User: The target is a peptidase S9 prolyl oligopeptidase catalytic domain-containing protein from Pseudomonadota.

Target sequence: MDQFGADAWGSWYLGEGGDYFWLEAFPAILQSARDLCGGGGALYCWGSSMGGYASILHGTLNRARAIYANVPQTRLLGSTYSETSMKRFFEPIFGESEDRRYNDLRSLFKAPRKTTYFLCFNQLESGDYFAEQGLRFINHLQATGNKFYLEVRPTDAHGKNHGITETIRLFNKYR

Starting minibinder: REFDIRFTPVPLSALIDYTGDTAEEDEDLADENDVQVFRVELAGTTLFILRIREKGSTDPSDDKFVLVDPS

Backbone model:
């Protein structure tokens, strides 16, 4: 288990010092899963918070059909969250690397993608969360012609999510 | 680069603390689908992949591979 993480995705699912290990690892994991199961089928991602960041990043890069991200971070360094608490965990990911594209998930979107994004945000979370992590990202998806379903909850709790079963039913409905 | 990836088949119940599902919801998922769950271990990190096929489906291209963040 990752020494840092509150979960497996809490190692940031990028890497360290500009060596983005997980960008190579996820395609390998997916290929192995397909080999074990006989191939076929589409990729979907489900994640929350830092797992939401990772789901958007890796799901997008691996052409997932749909991604469910509950209360994701969409910007690491430079956000209120980073500058008040998490900077010491984000800085080592990038190190001295000039490749900072993945610091801000907006960098993934320059034109429409086929992926559909199911995004949930809590409106009232502290640290200017909805503006910095939500609206900024949503505005960019809109500006680049990307498809999303959006749920915004008027709560400050980091809390209640659609479970995986309900999410799979959503994926089935909107194939 | 080479990856030492370990896949271990696990029951769906192994995910209950990570999925936001109740036990009843997990039962509903298993009633509606054929579900395979793998615990995936790499570089000290654990994650889960679900392969989900609706019961009655004969087209393997309809399968879903769902990556799950164990939070």
């Amino acid at each position: 288990m990752d020494q840092f993480g509150a979960d497996a995705w809490g190692s940031w699912y990028l890497g360290e010092g500009g060596d983005y290990f997980w960008l190579e690892a996820f395609p390998a994991i997916l290929q192995s899963a397909r080999d074990l199961c006989g191939g076929g089928g589409a990729l979907y991602c489900w994640g929350s918070s830092m797992g939401g960041y990772a789901s958007i990043l890796h799901g997008t890069l691996n052409r997932a059909r749909a991604i469910y991200a509950n209360v994701p971070q969409t910007r690491l360094l430079g956000s209120t969250y980073s500058e008040t608490s998490m900077k010491r965990f984000f800085e080592p990911i990038f190190g001295e690397s000039e490749d900072r594209r993945y610091n801000d998930l907006r960098s993934l979107f320059k034109a429409p993608r086929k992926t559909t994004y199911f995004l949930c945000f809590n409106q009232l979370e502290s640290g200017d969360y909805f503006a910095e992590q939500g609206l900024r990202f949503i505005n960019h998806l809109q500006a680049t012609g990307n498809k999303f379903y959006l749920e915004v909850r008027p709560t400050d709790a980091h809390g209640k999510n659609h479970g995986i079963t309900e999410t799979i039913r959503l994926f089935n409905k909107y194939r | 680069r080479e990856f030492d990836i370990r896949f271990t088949p696990v029951p769906l119940s192994a995910l209950i603390d990570y999925t936001g599902d109740t036990a009843e919801e997990d039962e509903d998922l298993a009633d509606e689908n054929d579900v395979q769950v793998f615990r995936v271990e790499l570089a000290g990190t654990t994650l889960f992949i679900l392969r989900i096929r609706e019961k009655g489906s004969t087209d393997p291209s309809d399968d879903k591979f769902v990556l799950v963040d164990p939070s």

How does this design sit?

Reply: The binder's last strand pairs with the target strand carrying A42, Y44 and W46. Binder F3, I5 and F7 lie along the target's helical surface from F21 to L36, while binder T19, D21, E25 and D28 meet the helix beginning at target I164. All structures and binding outcomes here come from computation, not measurement.

User: What does the swap F65→L do?

Reply: Binder F65, on the last strand, rests against target R34, C37 and G41. The calculation favors the swap, making this the running best. Leucine keeps the backbone pairing and touches target A33 and R34, while binder V66 gains contact with target Y44 and binder Y18 a backbone hydrogen bond to target K160. The smaller side chain may fit more easily beside the helix.

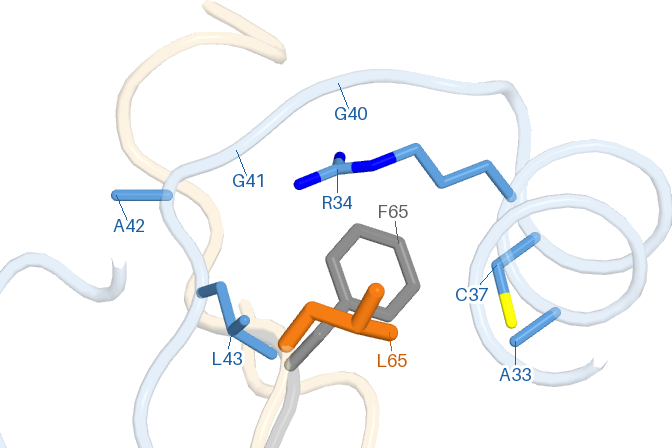
F65→L near target A33, R34 and C37, with the old side chain gray, the new one orange and target residues blue. Here and below, any dashes link polar atoms that lie close in one sampled model; some don't hold up in repeat predictions, and the text doesn't count them.

User: And T19→D + S71→R?

Reply: Binder T19, in the first helix, leans on target I164; the binder's terminal S71 only grazes the target. The calculation has no real preference, so the running best stands. Binder D19 still touches I164, with a backbone hydrogen bond, and R71 reaches target M50. Losses elsewhere, including binder E25's packing against target T165, may offset these gains.

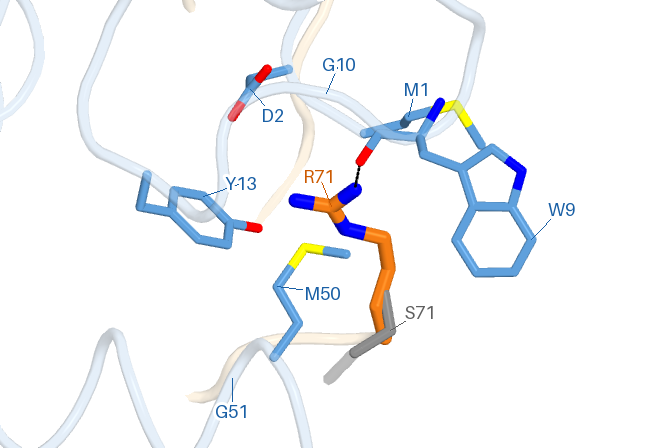
S71→R with target Y13, M50 and G51.

User: What about A43→R + V68→N?

Reply: Binder A43, in a loop, contacts target G5 and F21, and V68, on the last strand, meets target W46. This pair is strongly disfavored by the calculation. Arginine touches target F4 and F21 and asparagine stays against W46, but binder T19 and D21 lose packing on target I164 and G163. A polar amide may suit the tryptophan surface poorly, though either swap could be responsible.

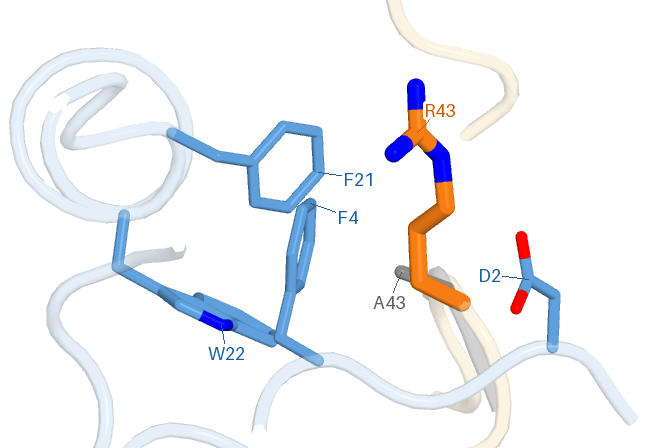
A43→R beside target F4, F21 and W22.

User: How does T45→K + V66→Q fare?

Reply: Binder T45, on the third strand, lies against target Y13 and W22; binder V66 lies against target Y44. The calculation disfavors the combination. Those contacts persist and lysine also reaches target D2, but binder F38 and V40 lose target C37 and I29. The longer polar side chains may disturb how the sheet sits.

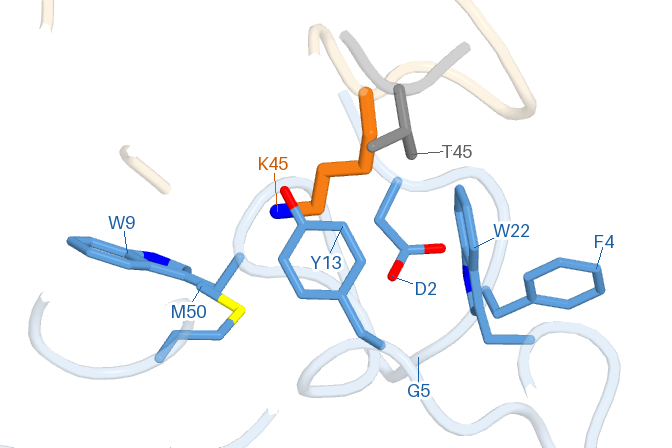
T45→K among target D2, Y13 and W22.

User: What happens with F7→T?

Reply: Binder F7, on the first strand, spans target I29, S32, A33 and L36. The swap is neither favored nor disfavored, and is not kept. Threonine retains L36 and hydrogen-bonds to S32, while binder I49 picks up target I29 and L30, perhaps compensating for the missing ring.

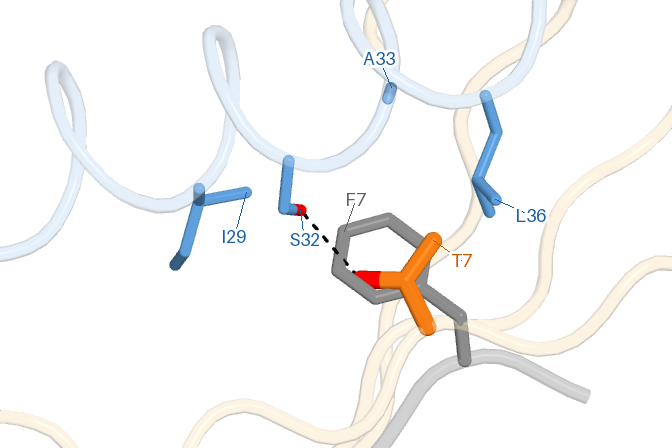
F7→T facing target I29, S32, A33 and L36.

User: And E25→Q + D63→L?

Reply: Binder E25, in the second helix, contacts target T165 near the like-charged E166. Binder D63, in a loop, pairs its backbone with target A42. The calculation heavily disfavors this round. The binder adopts a different pose, with Q25 lacking a steady contact and L63 against target Y13, F26, A54 and S55. Leucine may prefer that hydrophobic patch, but its effect is not isolated.

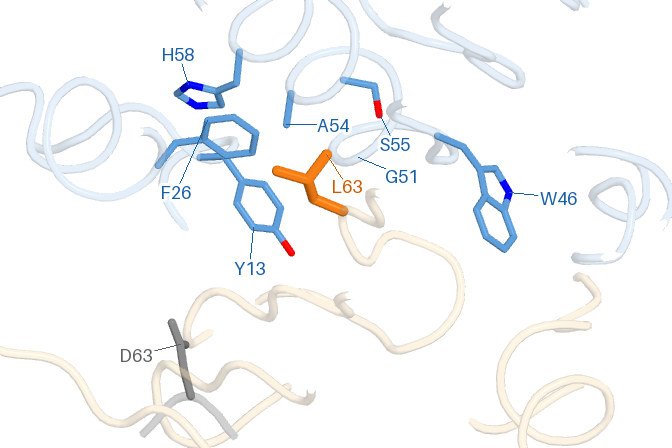
D63→L near target Y13, F26, A54 and S55, with the old binder laid onto the new pose.

User: What does D28→E change?

Reply: Binder D28, in the second helix, forms a salt bridge with target R169. The calculation rates both versions about equally, so aspartate stays. Glutamate makes the same bridge, suggesting that either length can deliver the charge.

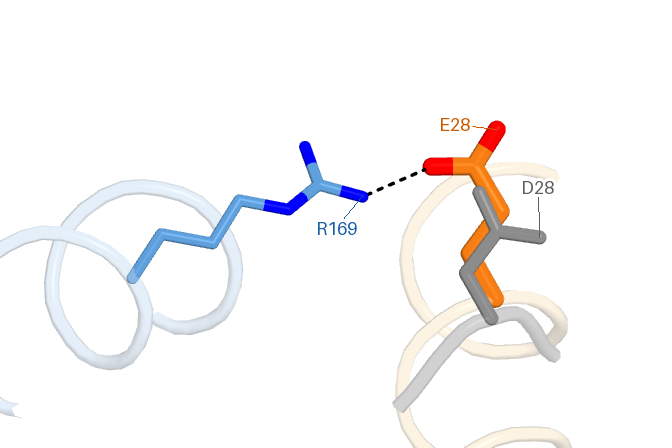
D28→E opposite target R169.

User: How about F38→Y + K64→G?

Reply: Binder F38, on the second strand, covers target L36 and C37. Binder K64, on the last strand, lies along target Y44 and hydrogen-bonds to N172. The pair is disfavored by the calculation. Tyrosine keeps only L36, and glycine hardly reaches the target. Removing lysine's contacts and loosening the strand could explain this, although tyrosine may contribute.

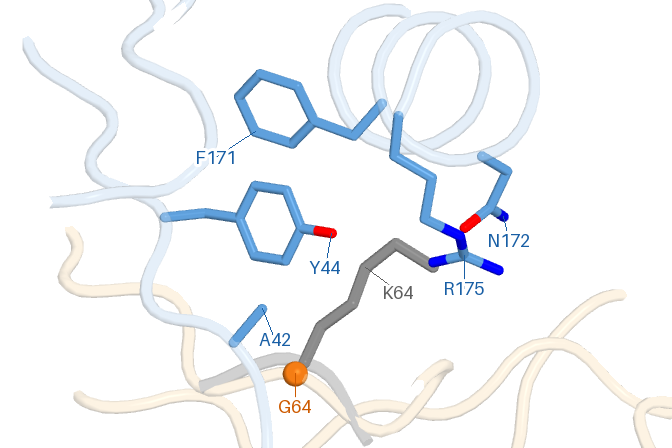
K64→G with target Y44, N172 and R175.

User: And T46→L?

Reply: Binder T46, on the third strand, only brushes target Y13. The calculation is essentially indifferent, and threonine remains. Leucine makes just as little contact, so its extra hydrophobic surface probably goes unused.

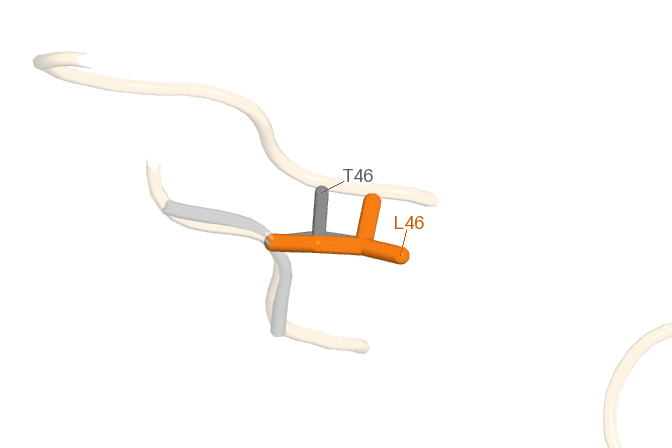
T46→L, with no target residue close enough to draw.

User: What comes of L29→R + P60→I?

Reply: Binder L29, in the second helix, sits against target T165 and I168; the binder's loop residue P60 bonds through its backbone to target G41. Together they are strongly disfavored by the calculation. Isoleucine keeps that bond and adds target G38 and G40, but arginine loses I168, and binder D21 and E25 lose their hydrogen bonds to T165. A long, charged side chain may unsettle this junction, though both swaps are suspects.

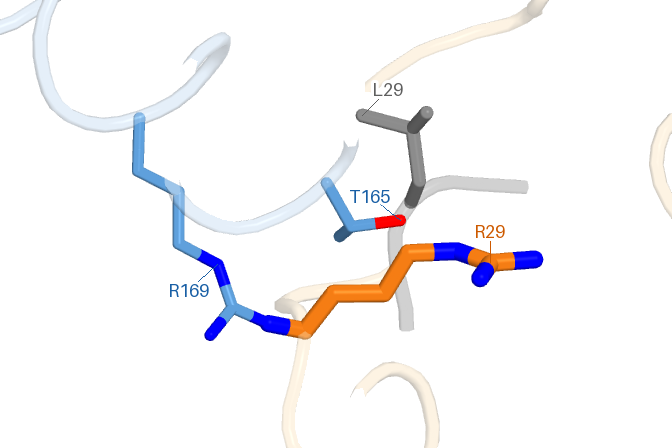
L29→R near target T165 and R169, with the old binder overlaid on the new pose.

User: What about L50→R?

Reply: Binder L50, on the third strand, scarcely contacts target I164. The calculation disfavors this swap by a wide margin. Arginine now presses against I164, while binder Y18, T19 and D21 lose contacts with target K160, I164 and G163, respectively. It plausibly crowds that part of the binder away from the target.

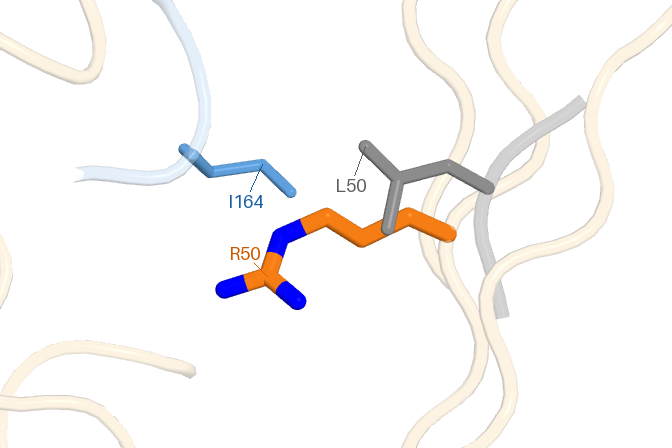
L50→R beside target I164.

User: And R51→N + D69→S?

Reply: Binder R51, on the third strand, touches target C37. Binder D69, on the last strand, pairs with target W46 and touches G51. This round is favored by the calculation, so both swaps join F65→L in the running best. Those contacts survive, serine adds a backbone hydrogen bond with target S48, and binder V68 reaches target I164. Longer strand pairing may help, but neither swap can be credited alone. Binder Y18's bond to target K160 disappears, so it seems dispensable.

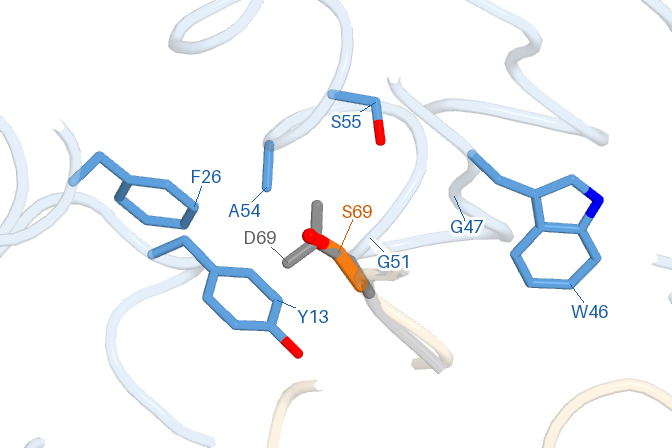
D69→S near target W46, G47 and G51.

User: How does K64→N + S71→V compare?

Reply: Binder K64 still contacts target Y44 and N172, close to the positive R175, and binder S71 remains barely engaged. The calculation disfavors the change. Asparagine contacts target A42 and Y44 but misses N172, valine's backbone bonds to target Y13, and binder D63 shifts its pairing from target A42 to G41. Like glycine earlier, asparagine forfeits lysine's reach, which may matter, though neither appears alone.

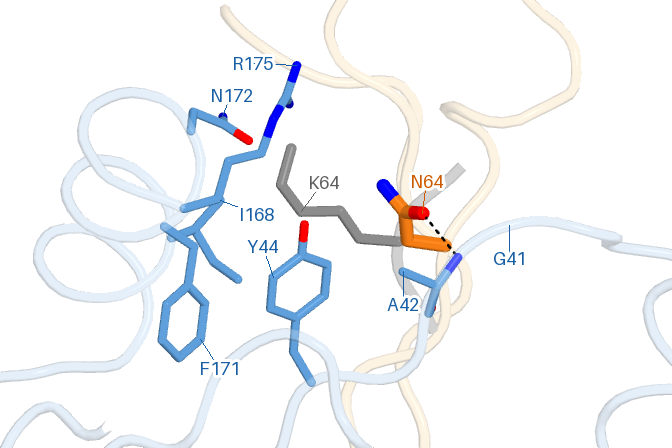
K64→N with target A42, Y44 and N172.

User: What does D63→T + V68→Y do?

Reply: Binder D63 pairs with target A42, and binder V68 touches target W46 and I164. These swaps are sharply disfavored by the calculation. Threonine preserves the pairing, but tyrosine keeps only W46, and binder D21 loses its hydrogen bonds to target T165. Compact, nonpolar valine may fit better than tyrosine or asparagine, though losing D63 could also matter.

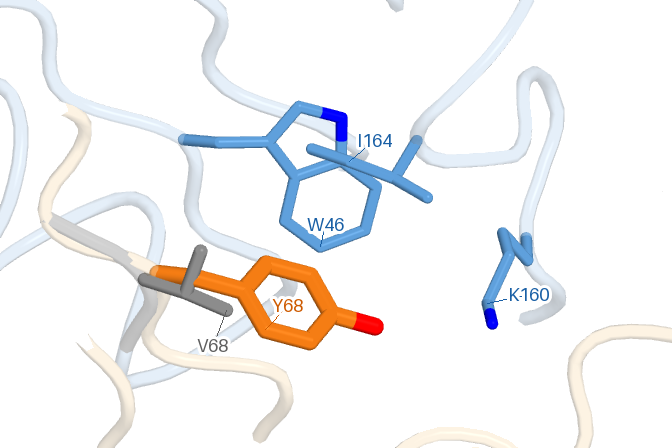
V68→Y among target W46, K160 and I164.

User: And I49→A?

Reply: Binder I49, on the third strand, rests on target A33. The calculation finds little difference, leaving the running best unchanged. Alanine hardly reaches A33, and neighboring contacts reshuffle, with binder L47 trading target F26 for W22. Gains and losses may roughly cancel.

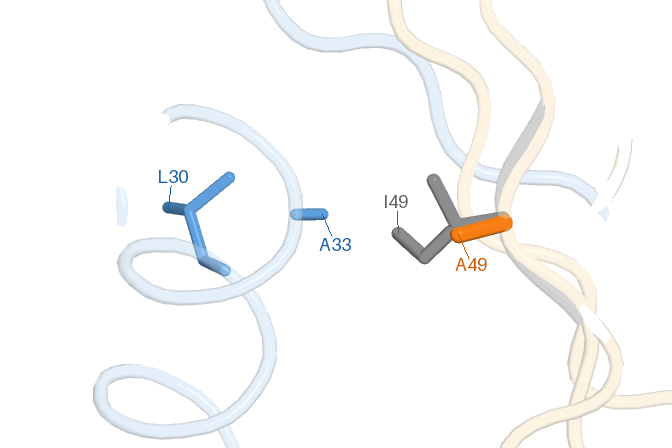
I49→A facing target L30 and A33.

User: Which design is best overall?

Reply: The one carrying F65→L + R51→N + D69→S, which the calculation strongly favors over the start, with a confidently predicted interface.

Its sequence: REFDIRFTPVPLSALIDYTGDTAEEDEDLADENDVQVFRVELAGTTLFILNIREKGSTDPSDDKLVLVSPS

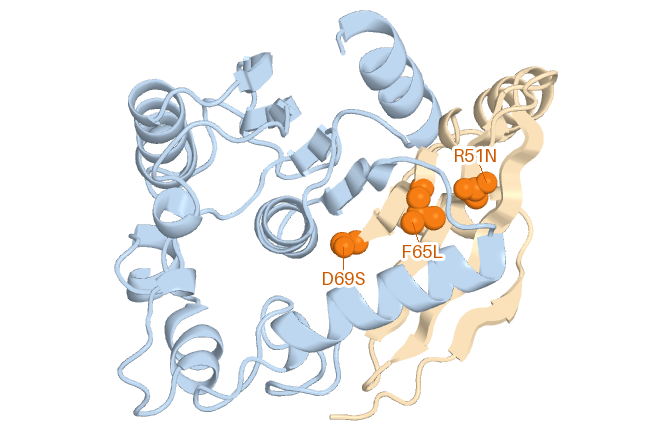
The final complex, with the target pale blue, the binder pale orange and side chains differing from the start as orange spheres.

User: What does this target want from a binder?

Reply: The predictions favor backbone pairing along target A42 to S48, with leucine at binder position 65 and, as a pair, N51 and S69. Combined swaps also suggest keeping the binder's long K64 against target Y44 and N172, compact V68 against target W46, and hydrophobic L29.

They also favor an undisturbed junction at target G163 to T165, where binder T19 packs and D21 hydrogen-bonds, with leucine nearby at binder position 50. Either acid at binder position 28 serves target R169. Binder F3, I5 and F38 supply hydrophobic cover between target F21 and C37, while binder positions 7, 46 and 49 tolerate the swaps tried.

The clearest thing to avoid, according to the predictions, is arginine at binder position 50. More tentatively, they argue against arginine at 29, asparagine or tyrosine at 68, shortening K64 and replacing D63.